Substitutions in a minibinder against an Alteromonadales orphan protein

The target, an orphan protein from Alteromonadales (possibly one domain of it): MVSINLKCTLFAPPEKVAAVLLEHAYLERFFNAQFSQLKPHNKGEMKGGAGAIRQVKTPLVAFNEQIIHASSNHICYRIMGDKPVENHQGDIYLTPIEYEGNTATALRYCIAFRPPWWMPDSLIKLLVKHDISQALKKLQHYFKRAQHDH

The starting binder, 71 residues long: SLSEEEQIYILLMLFDEMLTQTKKEVKAAEEAGEEDEVEEDEKITVETVEKVQKEPRKLMAAVLKEIEANQ

Folding the sequences together gives this model.
């Protein structure tokens, strides 16, 4: 079982952060993959929220992810169907904090999964952790620019 | 079609290439001096990537011997 935990501060309120992370077709801005939305959120859910399915295409593999839960404070998603790993779950926690009189977000990104027997845990942990860390840096840059006009 | 051993070998080659690219990105970030902060339990460094990269390379060598033995 691989477990990855990353934290960062984003200079935007949690509801704006959640909305951006649920713009599935535009996640390529942050993550090194192609994204497309296959199914929209369920009736009554926030845009891009619970029930939505996105396809993720990387140079190595393509797989689908379903949003299990989404709110301004928490996004949970899982890989569906045949997939590169077992028991995958991703959780993004968004907690409001105050920074210089403005609302910002303390983000905590938690990923857990079981790699296939032939894949070394340290290898896949490093690759996934690096990908997510790079995505969080891009997200941080995005909100620094956006806080001036958005 | 490709045998199971050949498929595993190709996947290991792709992982090795991904680790090489990761090493370049980590090195570039270290040289640029980043102001963005992402907290992680263990920081990824060039040395860390090189240590991990030994694993797929050992497996590729072993798998190649299996491919050759089955010819």
């Amino acid at each position: 079982m691989v477990s990855i935990n990353l934290k960062c501060t984003l200079f935007a309120p949690p509801e704006k952060v959640a909305a951006v992370l649920l713009e599935h077709a535009y996640l390529e801005r942050f993550f090194n993959a192609q994204f497309s939305q296959l199914k929209p959120h369920n009736k009554g859910e926030m845009k891009g929220g619970a029930g939505a399915i996105r396809q993720v295409k990387t140079p190595l593999v393509a797989f689908n992810e379903q949003i299990i839960h989404a709110s301004s404070n928490h996004i949970c998603y899982r890989i569906m169907g045949d997939k590169p790993v077992e028991n995958h779950q991703g959780d993004i926690y968004l907690t409001p904090i105050e920074y210089e009189g403005n609302t910002a977000t303390a983000l905590r990104y938690c990923i857990a999964f079981r790699p296939p027997w032939w894949m070394p845990d340290s290898l896949i942990k490093l690759l996934v952790k690096h990908d997510i860390s790079q995505a969080l840096k891009k997200l941080q840059h995005y909100f620094k620019r956006a806080q001036h006009d958005h | 079609s490709l045998s199971e051993e050949e498929q595993i070998y190709i996947l290991l080659m792709l992982f090795d290439e991904m680790l090489t690219q990761t090493k370049k990105e980590v090195k570039a970030a270290e040289e640029a001096g980043e102001e963005d902060e992402v907290e992680e339990d263990e920081k990824i460094t060039v040395e860390t990537v090189e240590k991990v990269q030994k694993e797929p390379r050992k497996l590729m060598a072993a798998v190649l011997k299996e491919i050759e033995a089955n010819q």

The site combines a nonpolar patch (target Leu60, Trp118, Met119, Leu123, Leu126 and Leu127) with a more polar helical stretch (Lys129, His130 and Lys137) and a strand bearing Leu6 and Lys7. The binder presents two helices and the loop between them. Every structure and outcome here is computed, not measured.

Step 1. E25N+E35Q+T48I+V52H is strongly disfavored by the calculation. The variant has no reliable pose. Binder Glu25 originally hydrogen-bonds to target His130, while binder Val52 rests against target Ser122, Leu123 and Leu126. A shorter asparagine and a bulkier, polar histidine could disturb both contacts. The starting binder remains the working design.

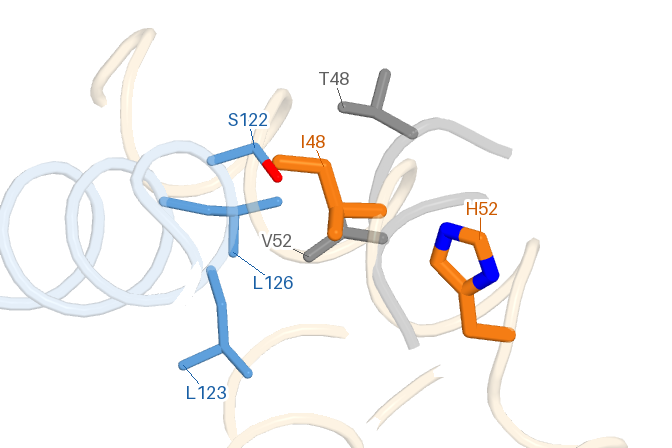
V52H and T48I, overlaid on the earlier pose near target Ser122, Leu123 and Leu126, with old side chains gray, new ones orange and target residues blue. Only one of the repeated predictions is pictured each time, with dashes for its possible hydrogen bonds; the text goes by what most predictions agree on, which may be fewer bonds.

Step 2. With F15E+V26T+I44N+V49A, predicted affinity falls sharply. No dependable complex emerges. Binder Phe15 had filled the patch around target Leu60, Trp118, Met119, Leu123 and Leu127, where burying a carboxylate would be costly. Binder Ile44 and Val49, both against target Leu126, also give up nonpolar surface.

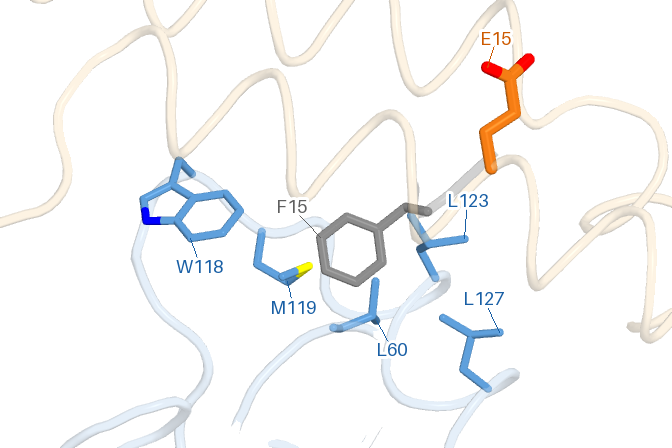
F15E with target Leu60, Trp118, Met119, Leu123 and Leu127.

Step 3. F15V+D36L+I44M+V49I greatly reduces predicted binding. Binder Met44 and Ile49 keep their predecessors' contacts, and Leu36 takes over from Val38 against target Lys137. Binder Val15, however, no longer reaches target Trp118 or Met119. An underfilled patch is a plausible cause, though not an isolated one.

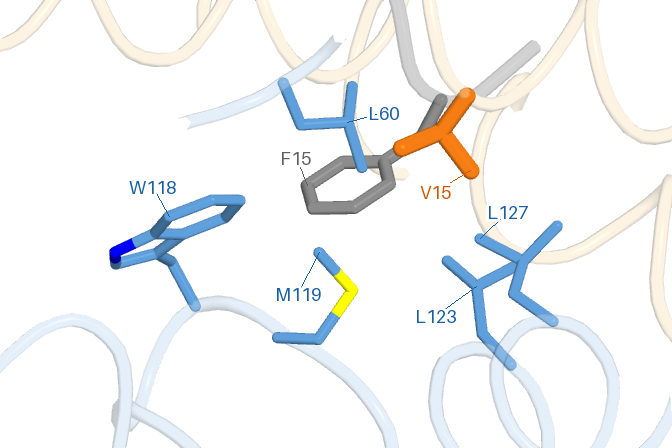
F15V with target Leu60, Trp118, Met119, Leu123 and Leu127.

Step 4. The calculation heavily disfavors L19F+T22H+E55Y. The binder's placement becomes uncertain. Its Leu19 had fitted against target Leu123 and Leu127, and its Thr22 against His130, so rings may crowd these positions. Replacing binder Glu55 also removes the carboxylate that hydrogen-bonded to target Ser122.

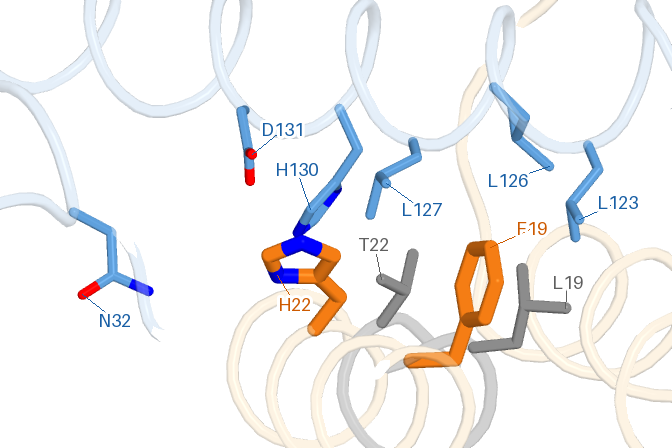
L19F and T22H with target Leu123, Leu126, Leu127 and His130.

Step 5. Predicted binding is much reduced by L19Y+E25S+E42Q. Again the pose is unresolved. Binder Tyr19 would bring bulk and a hydroxyl to the target's leucines, and Ser25 may fall short of target His130. Binder Glu42 had bonded to target Lys129 through backbone, which glutamine could in principle preserve.

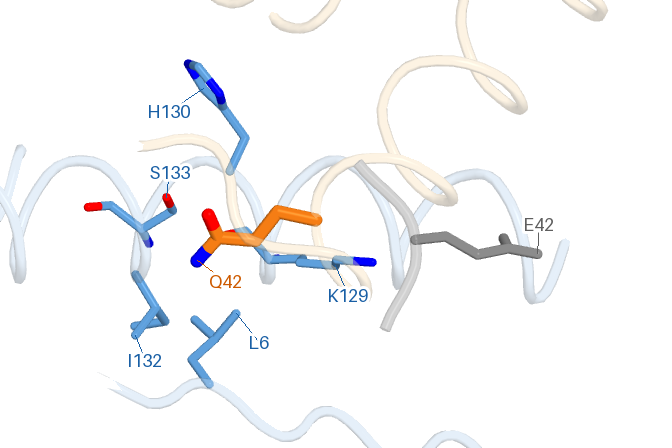
E42Q, overlaid on the earlier pose near target Leu6, Lys129, His130 and Ser133.

Step 6. L19H+E25A+E34W+E55Y brings a steep fall in predicted affinity. Without a trustworthy pose, only the old contacts offer clues. Binder Ala25 cannot make the side-chain hydrogen bond to target His130, and binder His19 puts a polar ring where leucine met leucine.

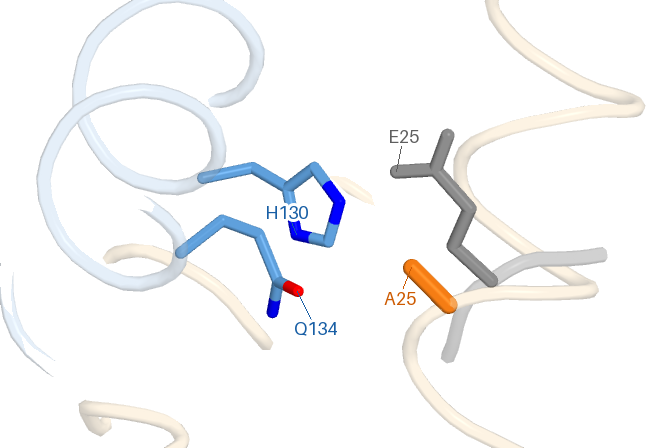
E25A, overlaid on the earlier pose near target His130 and Gln134.

Step 7. V52L alone reduces predicted binding. Binder Leu52 still meets target Ser122 and Leu126 but loses Leu123, and binder Glu55 loses its hydrogen bond to target Ser122. A new salt bridge from binder Asp41 to target Lys125 does not compensate. Compact valine seems the better fit.

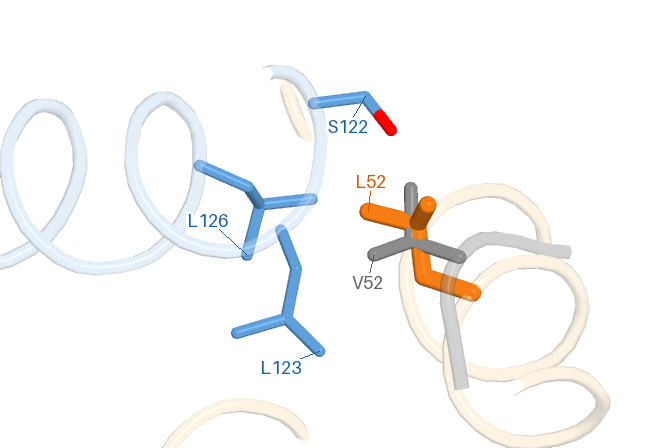
V52L with target Ser122, Leu123 and Leu126.

Step 8. T48Y leaves predicted binding essentially unchanged. Binder Thr48 only grazed target Leu126, whereas the tyrosine lies against it, as binder Leu19 now does too. The added contact brings no evident benefit, and threonine is retained.

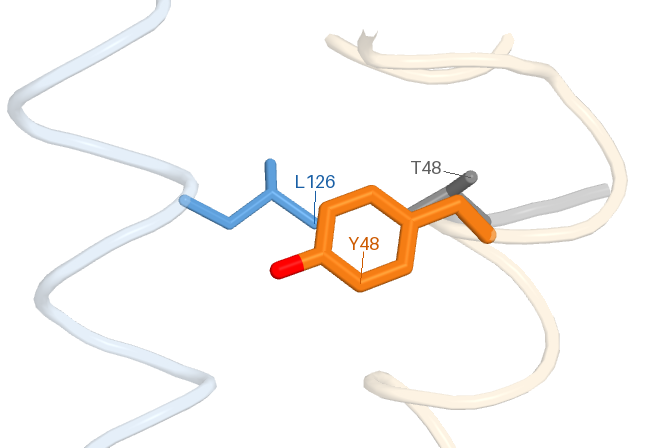
T48Y with target Leu126.

Step 9. The calculation is indifferent to E35D. Neither acid at this position in the binder's loop has a lasting contact with the target, which probably explains why chain length matters little. Glutamate stays.

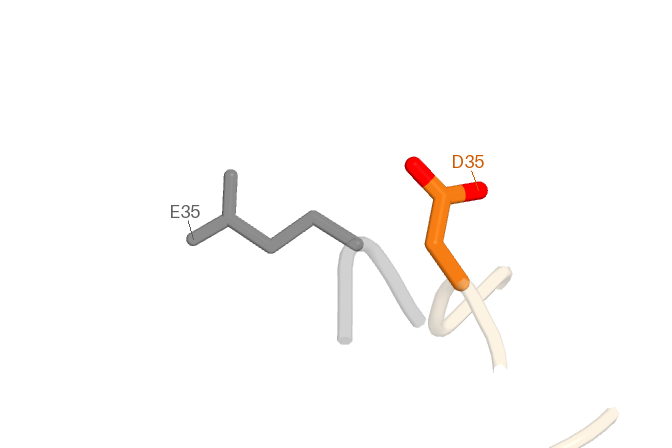
E35D, with the old binder overlaid on the new pose and no target residue near enough to draw.

Step 10. Under L19R+T22Q+E35Q, predicted affinity drops a long way. The variant finds no convincing placement. Binder Arg19 would push a charge toward target Leu123 and Leu127, a likely liability, although the longer Gln22 beside target His130 may contribute.

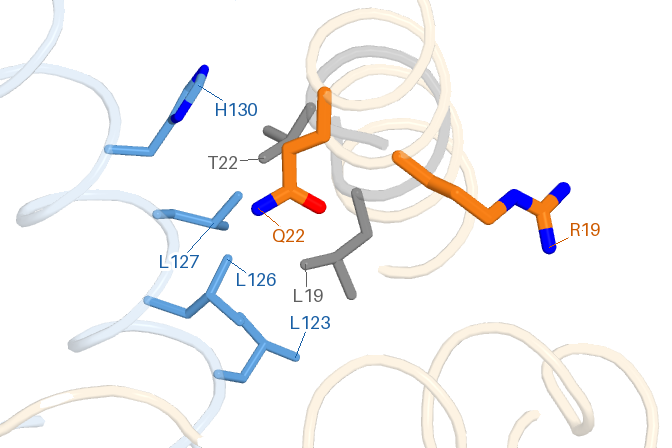
L19R and T22Q, overlaid on the earlier pose near target Leu123, Leu126, Leu127 and His130.

Step 11. V38D+E39L+I44T+T48A is markedly disfavored by the calculation. Its binding mode is undetermined. Binder Val38 had nestled among target Leu6, Ser133, Leu136 and Lys137, a partly nonpolar recess that would suit aspartate poorly. Binder Thr44 also offers less hydrocarbon than isoleucine to target Leu126, Lys129 and His130.

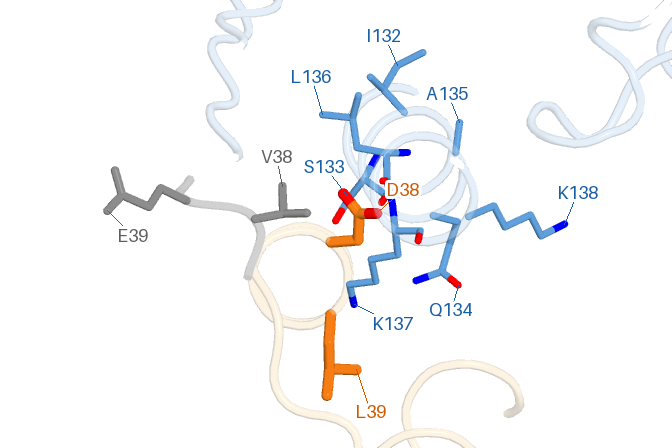
V38D and E39L, overlaid on the earlier pose near target Ser133, Leu136 and Lys137.

Step 12. Predicted binding is about the same with E34A+E37K+E40D. Binder Ala34 gives up a marginal contact with target Lys137. Binder Lys37 gains a backbone hydrogen bond to target Gln140 but approaches the like-charged Lys144. Binder Asp40 keeps the salt bridge to target Lys129 and adds contact with Leu6. Gains and losses may cancel, and none of the substitutions is adopted here.

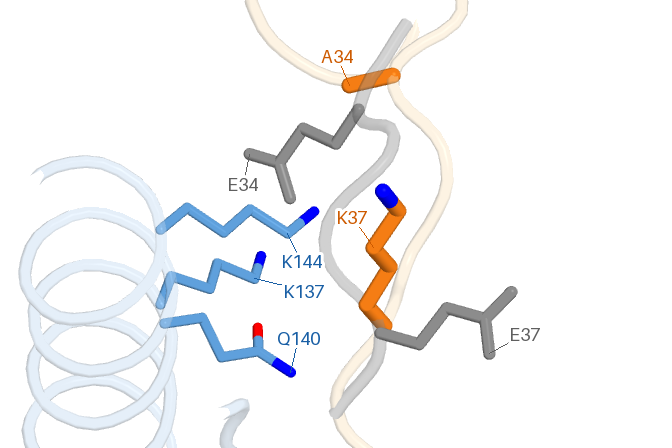
E37K and E34A with target Lys137, Gln140 and Lys144.

Step 13. L14V+M18Y+E39D+I44H lowers predicted affinity substantially. Binder Val14 still touches target Leu60, and binder Asp39 preserves the backbone pairing with target Lys7. However, binder Tyr18 loses target Leu127, and binder His44 loses target His130. The rings may conform less well than the aliphatic chains they replace.

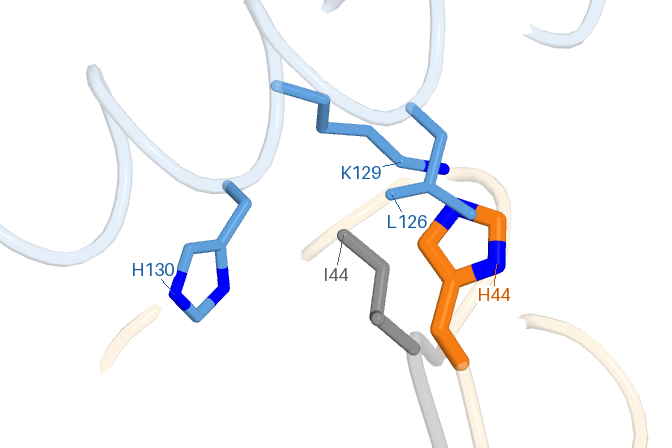
I44H with target Leu126, Lys129 and His130.

Step 14. With E40M, predicted affinity rises. Binder Met40 gives up the salt bridge to target Lys129 but lies against both that lysine and Leu6. Elsewhere, binder Asp41 gains a salt bridge to target Lys125, and binder Ile44 slips off target Leu126. Since Asp40 also reached Leu6 in step 12 without a net gain, methionine's nonpolar character may be what counts. This variant becomes the working design.

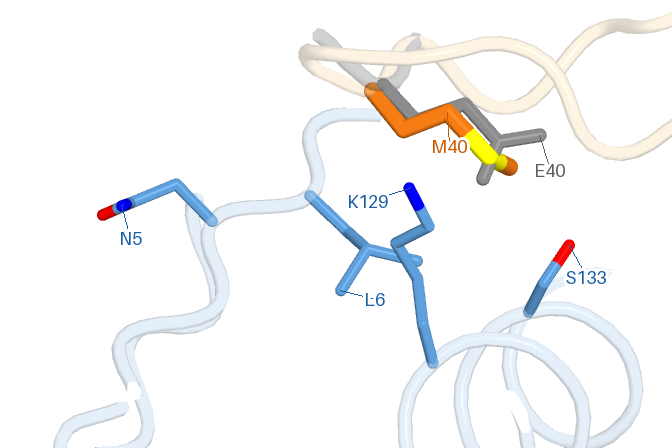
E40M with target Asn5, Leu6, Lys129 and Ser133.

Step 15. I8R+F15M+A29E improves predicted binding. Binder position 8 shifts from target Trp117 to Trp118, where arginine can lie along the ring. Binder Met15 lets go of Trp118 but, unlike valine, keeps target Met119 and adds Ile124. Where alanine made no steady contact, binder Glu29 hydrogen-bonds to target Gln134 and forms a salt bridge with Lys137. Any of these could contribute, and all are carried forward.

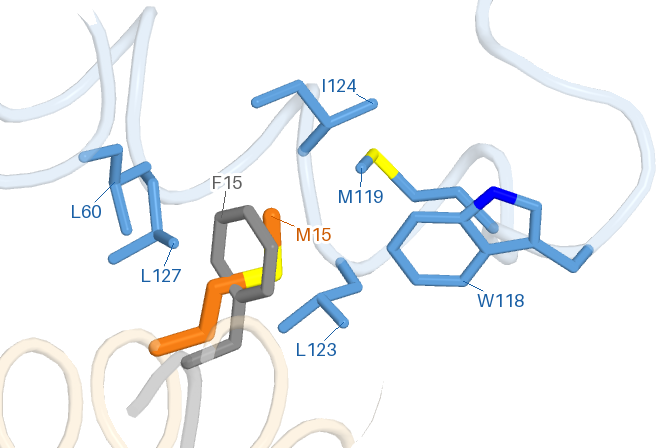
F15M with target Leu60, Trp118, Met119, Leu123, Ile124 and Leu127.

Step 16. L14G makes no appreciable difference to predicted binding. Binder Leu14 had leaned on target Leu60, which glycine scarcely reaches. Binder Leu11 and Met15 also cover that residue, perhaps making the leucine redundant. The working design stands.

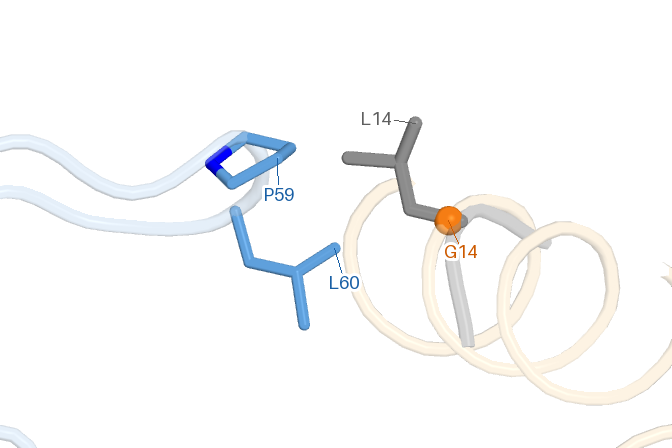
L14G with target Pro59 and Leu60.

Step 17. L14G+K23Y+E37K+P56L is favored by the calculation. Binder Gly14 again only brushes target Leu60, and position 23 stays clear of the target. Binder Lys37 keeps the backbone hydrogen bond to target Gln140 that glutamate makes in the working design, though it sits near the positive Lys144. Binder Leu56 meets target Leu123 as proline did, while binder Ile44 regains target Leu126. These contacts do not clearly explain the gain; replacing proline may steady the second helix. All four substitutions are kept.

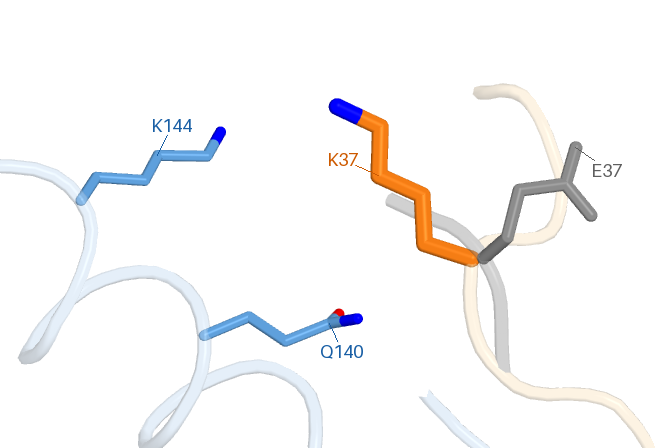
E37K with target Gln140 and Lys144.

The best design overall combines steps 14, 15 and 17, with a confidently modelled interface and far better predicted binding than the start: SLSEEEQRYILLMGMDEMLTQTYKEVKAEEEAGEEDKVEMDEKITVETVEKVQKELRKLMAAVLKEIEANQ

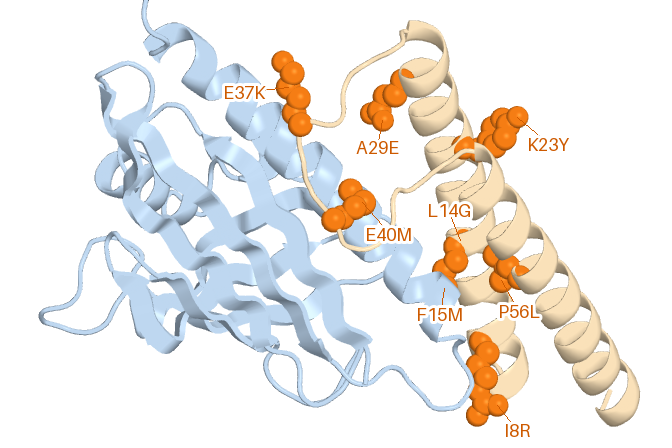
The final complex, with the target pale blue, the binder pale orange and side chains that differ from the start as orange spheres.

The predictions favor aliphatic coverage of the target's nonpolar patch. Binder Leu11, Met15, Met18 and Leu19 spread across target Leu60, Trp118, Met119, Leu123 and Leu127, with Arg8 against Trp117 and Trp118. Binder Ile44 and Val52 cover target Leu126, and position 52 prefers valine to leucine. In the binder's loop, Val38 and Met40 supply nonpolar contact around target Leu6, while the backbone at 39 pairs with target Lys7.

Along the polar stretch, the favored design uses acids: binder Glu25 for target His130, Glu29 for Gln134 and Lys137, and Asp41 for Lys125 and Lys129. Binder positions 14, 35 and 48 tolerate the single changes tried.

The predictions discourage small or charged residues at binder position 15, rings or charge at 19, aspartate at 38, polar residues at 44 and loss of Glu25. These cautions all come from combined substitutions, so the share due to each remains uncertain.